The target is an N6-adenosine-methyltransferase, or possibly one domain of it.

Target sequence: MNFIKSDYKDFIMSMNHYDVVIIDPPWNFNDKHPSTKNQLSYNLWDDNIECLKFVFENIKCDYLFLWTCNSLLMDVFKSSTNFDYKTCVTWRKLTTKGNDFYGLGSTFRNSTEQLLVFQKPNTKCLKLSLRTIINEECGKRTCKPKNFEYNLFEKLIGKNMKICYIFSGIYLEKFKNLEIDCVDCVDF

Starting design, a helical minibinder of 63 residues: MSVEEEAQDMFDEYVEDNGLDGGFDEFMDHMEYAVEHDEQGIFTPEEKEEFLELARELYEENQ

Predicted complex (target, then binder):
Amino acid sequence: MNFIKSDYKDFIMSMNHYDVVIIDPPWNFNDKHPSTKNQLSYNLWDDNIECLKFVFENIKCDYLFLWTCNSLLMDVFKSSTNFDYKTCVTWRKLTTKGNDFYGLGSTFRNSTEQLLVFQKPNTKCLKLSLRTIINEECGKRTCKPKNFEYNLFEKLIGKNMKICYIFSGIYLEKFKNLEIDCVDCVDF
Amino acid sequence: MSVEEEAQDMFDEYVEDNGLDGGFDEFMDHMEYAVEHDEQGIFTPEEKEEFLELARELYEENQ
Repeated sequence: MNFIKSDYKDFIMSMNHYDVVIIDPPWNFNDKHPSTKNQLSYNLWDDNIECLKFVFENIKCDYLFLWTCNSLLMDVFKSSTNFDYKTCVTWRKLTTKGNDFYGLGSTFRNSTEQLLVFQKPNTKCLKLSLRTIINEECGKRTCKPKNFEYNLFEKLIGKNMKICYIFSGIYLEKFKNLEIDCVDCVDF
Repeated sequence: MSVEEEAQDMFDEYVEDNGLDGGFDEFMDHMEYAVEHDEQGIFTPEEKEEFLELARELYEENQ
């Protein structure tokens, strides 16, 4: 694992081409106040649509895998210029007891997150033989499903893909021996 | 729903699914995760803080 510290816009503008970029954006659900529990870890996006458009317009990759949630889907699709949307992998969040997570929500309660799969036009089809569902416990507030991501990265590496993870956050011991570039945007 | 009604609803569902025998830290981790992922934006930041305090009180009262 190569660990890179950079502002994400600076990184994207200077980056070499990757076969696959995975991105976990620091979404802003309340423009005025970041979470007090997470206030010092990293800066949230001040305008989700503006930042998304920057990524889609400038990112240099064949495939973009984007962590998002249901409430942001329309904003993501409005911003997804230059890429074809292919499919969605749904994370069914589990409690420590193995029950479906019961989150906040109005008509329906939040229990899932989504990894959206985007591909540049005229890119050769990537065959991973992975399903579009993840059954995994939700961890700390910023963590994505570690076992799924490890398995995904192993399969991509096995196909000789050059991989970058933007907004990877803290160093992940589980990923230490993987040939991926991780961009830590904390402090930027 | 008011912040009080939401806290009671979340507490009741948590207890039905998980019980309280996992302890206070596990309970509060769940509640903090829920407000961090308020993706539908049902609470203001002030209401998130109020919700977490009400959840703590509900746990303590039901020991």

The site is mostly loops. The target's stretch from T95 to N110 includes the nonpolar side chains of F101, Y102 and L104 and the positively charged K97 and R109, while another loop carries K140 and R141. All structures here are computed, and each effect reflects how a prediction rates the interface, with nothing measured.

## Positions 10 and 34

Q: What does M10A/A34R do to the starting design?

A: It is predicted to diminish binding greatly, and no reliable pose emerges. The binder's M10 originally lies against the target's Y102, G103 and L104, while A34 only grazes F101 and L104. Alanine may leave that greasy patch uncovered, and arginine may crowd it with a charge, but the two effects cannot be separated.

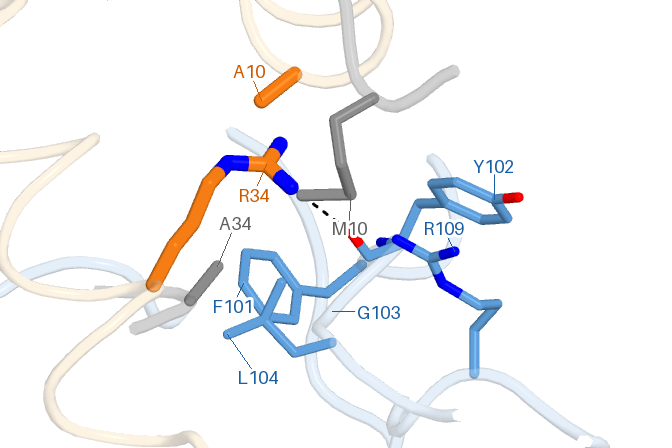
M10A/A34R near the target's F101, Y102, G103, L104 and R109, with old side chains gray, new ones orange and target residues blue. Dashes in these pictures mark polar contacts in a single prediction; the description keeps to bonds found in a majority of the models.

## Position 49

Q: How does E49H fare?

A: Predicted binding is essentially unchanged. Neither side chain at this third-helix position keeps a contact with the target. A salt bridge appears between the binder's K48 and the target's D31 without evident benefit, and E49 stays.

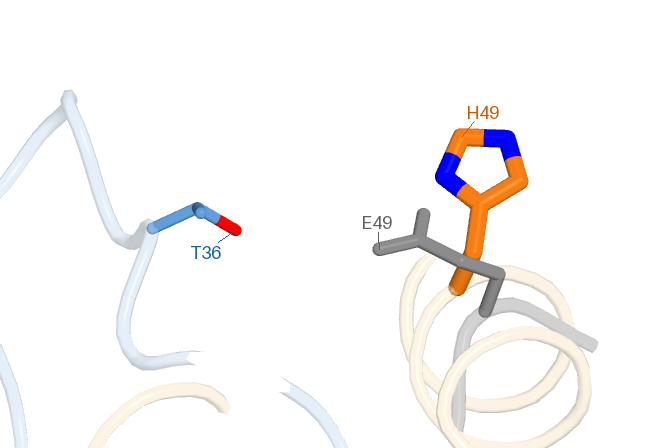
E49H with the target's T36.

## Position 29

Q: What happens when D29N removes a charge from the second helix?

A: The mutant comes out about level in the prediction. A salt bridge to the target's K140 gives way to hydrogen bonds with the backbone of its G139 and R141, plausibly an even trade. D29 is retained.

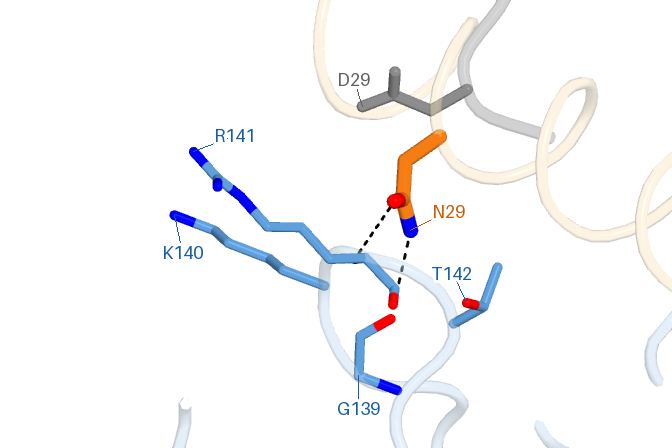
D29N beside the target's G139, K140, R141 and T142.

## Position 43

Q: What about F43L, in the loop after the second helix?

A: Predicted binding is improved, making this the best design so far. Both side chains rest against the target's L104, so the contacts do not explain the gain. The smaller leucine may simply fit more comfortably.

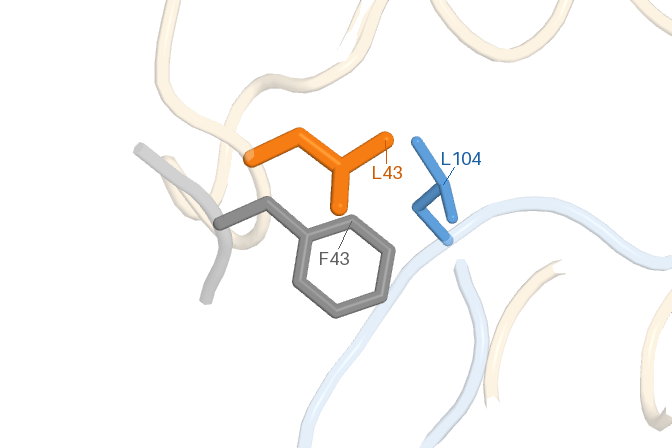
F43L beside the target's L104.

## Positions 34 and 38

Q: How does A34L/D38N compare with the F43L design?

A: It is far inferior by the score and is dropped. The binder's L34 now presses on the target's F101 and G103, and N38 touches L104 as aspartate did. Farther off, the binder's N18 loses its hydrogen bond to the target's T95. Extra bulk at 34 may shift the binder, though the lost charge at 38 could also matter.

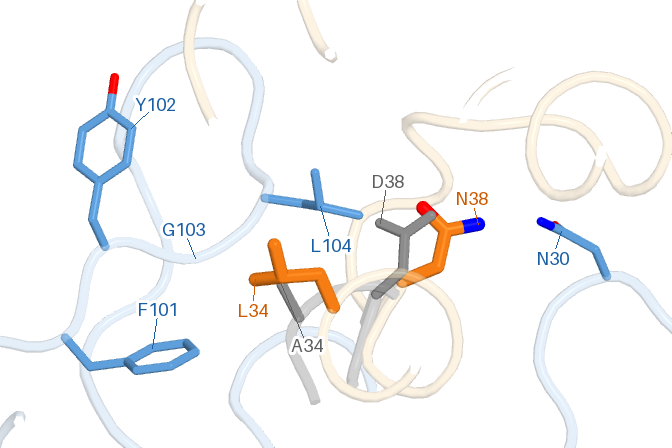
A34L/D38N with the target's N30, F101, Y102, G103 and L104.

## Positions 13 and 40

Q: What follows from E13L/Q40L?

A: Predicted binding is sharply reduced, with no dependable pose. In the best design so far, E13 lies against the target's Y102, and Q40 hydrogen-bonds to its S106 and N110 and to the backbone of S106 and F108. Leucine cannot supply those bonds, which makes Q40L the likelier cause, although it is never tested alone.

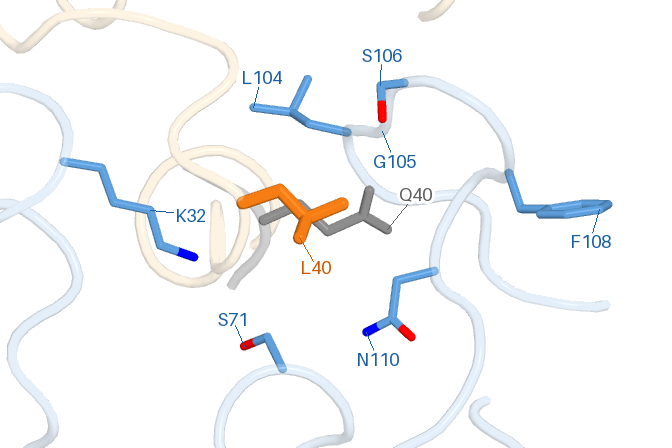
Q40L among the target's L104, G105, S106, F108 and N110.

## Tryptophan at position 9

Q: What is the effect of D9W in the first helix?

A: The mutant falls far behind in the prediction. The binder's D9 forms a hydrogen bond with the target's Y102 and a salt bridge with its R109. Tryptophan merely leans on R109, and the neighbouring binder residue M10 loses touch with Y102. This spot appears to favor a carboxylate over a large ring.

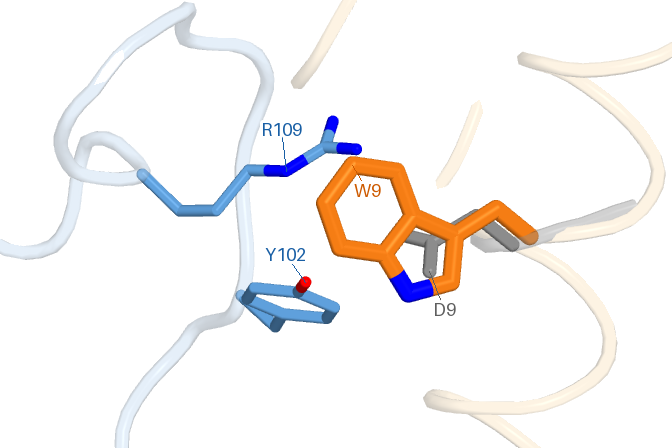
D9W beside the target's Y102 and R109.

## Glutamate at position 9

Q: And D9E?

A: Predicted binding stays about the same. Glutamate keeps both bonds to the target's Y102 and R109, suggesting that charge matters more here than exact length. The binder's M10 slips off the target's L104, and the F43L design remains the reference.

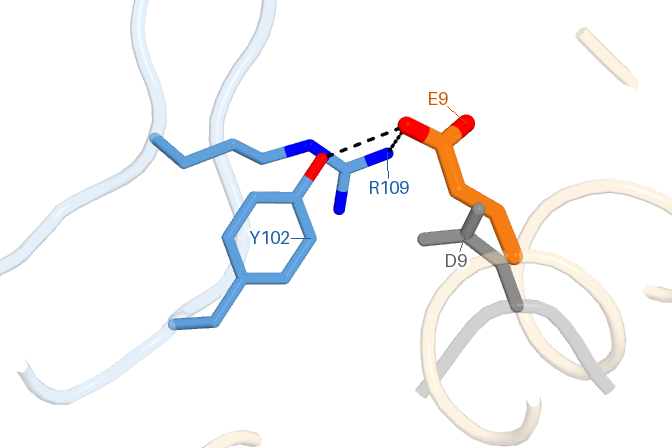
D9E beside the target's Y102 and R109.

## Positions 10 and 17

Q: What does M10K/D17S bring?

A: It is predicted to diminish binding and is set aside. The binder's K10 still touches the target's Y102 and hydrogen-bonds to its backbone, but lacks methionine's contacts with G103 and L104. The binder's S17 keeps a backbone hydrogen bond to the target's N99 while losing the packing there. Either loss could contribute.

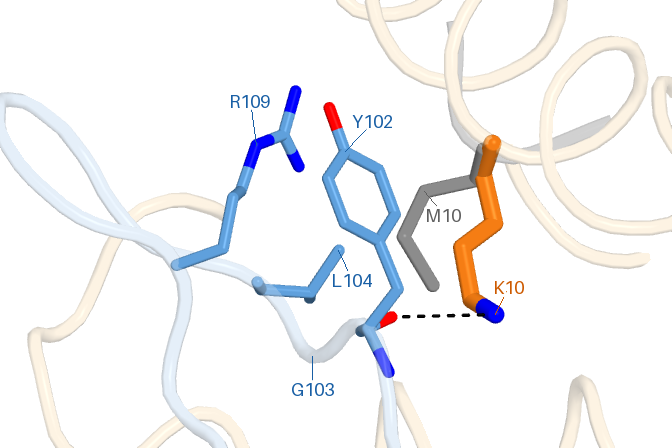
M10K near the target's Y102, G103, L104 and R109.

## Positions 6 and 18

Q: How does E6W/N18W perform?

A: By the score it is greatly inferior. The binder's W6 touches the target's L104 and R109, but the salt bridge to R109 is gone. W18 trades asparagine's hydrogen bonds with the target's T95 and K97 for one with T96. The binder's M10 also leaves the target's Y102 and G103, so the bulky rings may be displacing the first helix.

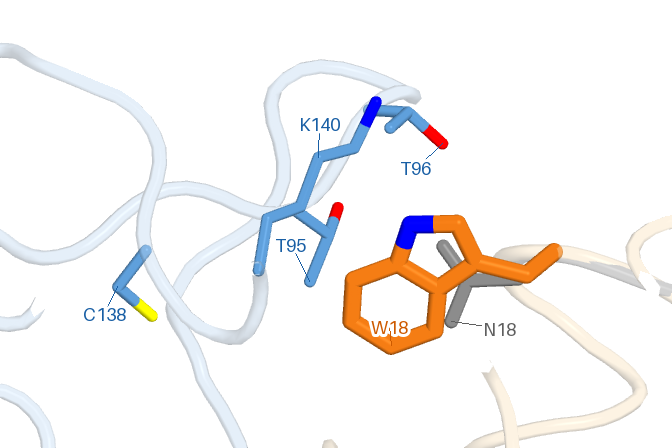
N18W with the target's T95, T96, C138 and K140, the old binder laid onto the new pose.

## Positions 18 and 26

Q: What comes of N18D/E26P?

A: The pair is predicted to boost binding and joins F43L in the best design so far. The binder's D18 keeps asparagine's contacts with the target's T95 and K97 and adds a hydrogen bond to N99. Its negative charge may also suit the nearby lysine. P26 gives up a hydrogen bond to the target's T96 and hardly reaches it. Elsewhere, the binder's H30 hydrogen-bonds to the backbone of the target's Y102, and the binder's Y33 switches its hydrogen bond from K93 to E113.

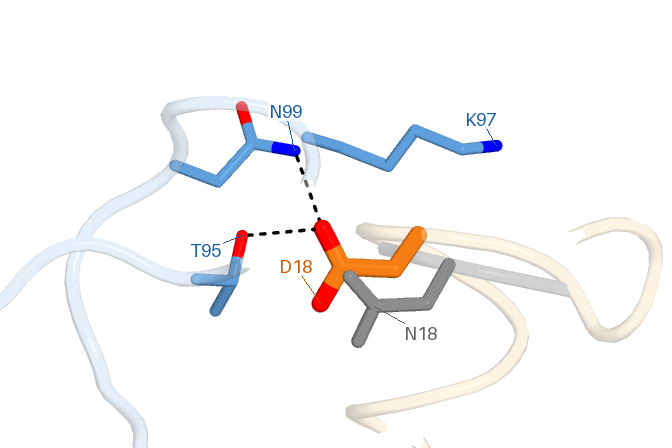
N18D beside the target's T95, K97 and N99.

## Position 18

Q: What if D18N restores asparagine while P26 stays?

A: Predicted binding is reduced, so D18 is kept. The hydrogen bond to the target's N99 disappears, as do those from the binder's H30 and Y33 to the target's Y102 and E113. This isolates a benefit from aspartate, while the contribution of P26 remains unknown.

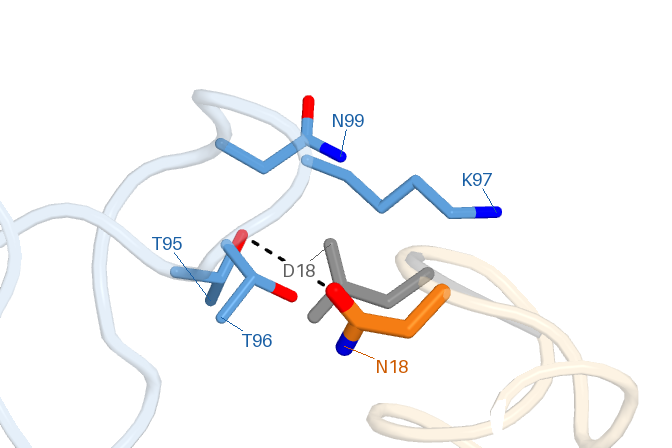
D18N beside the target's T95, T96, K97 and N99.

## Positions 9 and 22

Q: How does D9E/G22V fare?

A: It comes out ahead in the prediction, and both mutations are carried forward. The binder's E9 preserves the bonds to the target's Y102 and R109. In the first loop, V22 rests against the target's K97, where glycine had no lasting contact, and D18 gains hydrogen bonds to the backbone of the target's T96 and K97. Since D9E alone was neutral in an earlier design, valine is the likelier source, but it is not isolated.

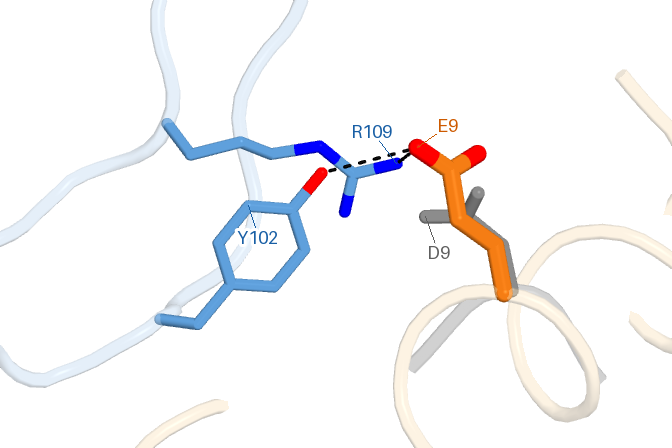
D9E with the target's Y102 and R109.

## Position 13

Q: What does shortening a side chain with E13D do?

A: The mutant is inferior by the score, and E13 stays. Aspartate still touches the target's Y102, but the binder's D18 loses its newly gained bonds to the backbone of the target's T96 and K97. The shorter side chain may seat the helix differently.

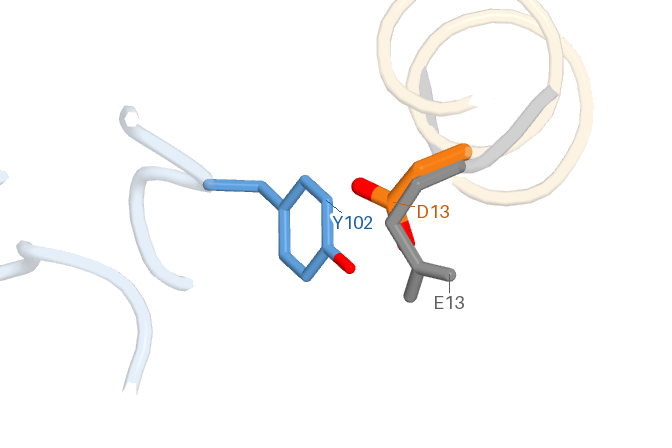
E13D beside the target's Y102.

## Positions 6 and 17

Q: What happens with E6L/D17L?

A: Predicted binding is about unchanged, and the pair is not adopted. The binder's L6 exchanges the salt bridge with the target's R109 for contact with L104. L17 keeps both the packing and the backbone hydrogen bond with the target's N99. Neither charge seems essential, though opposing effects could cancel.

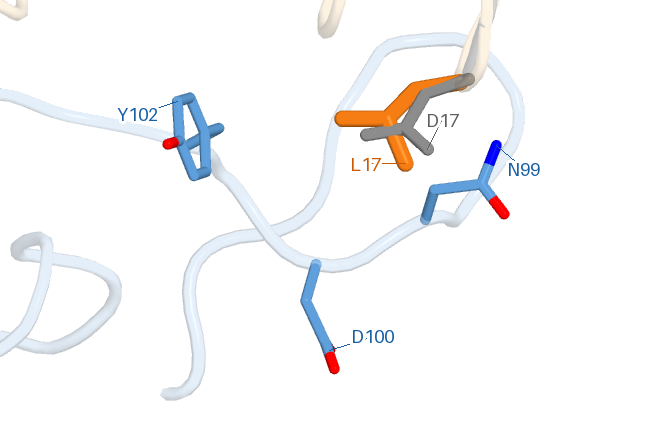
D17L near the target's N99, D100 and Y102.

## What this target wants

The best design overall carries D9E/N18D/G22V/E26P/F43L. It is far superior to the start by the score, and its interface is predicted with confidence.

Final sequence: MSVEEEAQEMFDEYVEDDGLDVGFDPFMDHMEYAVEHDEQGILTPEEKEEFLELARELYEENQ

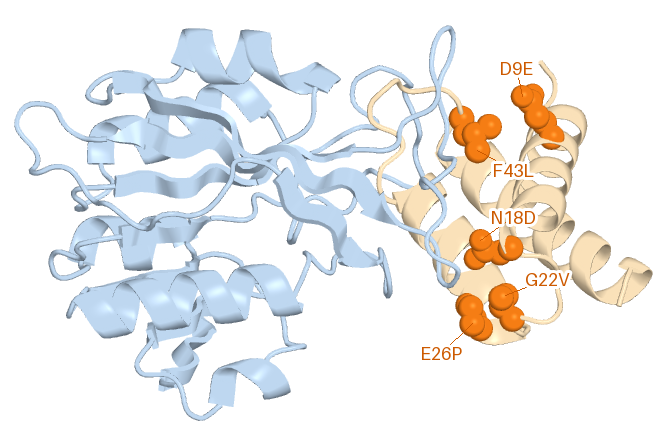
The final complex, with the target pale blue, the binder pale orange and side chains that differ from the start as orange spheres.

Along the binder's first helix, the predictions favor an acidic residue at 9 facing the target's Y102 and R109, glutamate over aspartate at 13, and aspartate over asparagine at 18, among the target's T95, K97 and N99. Valine at 22 probably helps against K97. At 43, leucine is preferred to phenylalanine beside the target's L104.

Paired mutations suggest, less firmly, keeping nonpolar M10, small A34 and hydrogen-bonding Q40. The binder's H30 and Y33 also sit against the target's F101, but are never varied. Positions 29 and 49 accept the changes tried, as do 6 and 17 when both become leucine.

The predictions argue against tryptophan at 9, and probably against large rings at 6 or 18, bulk at 34, and replacing Q40 with a side chain unable to hydrogen-bond.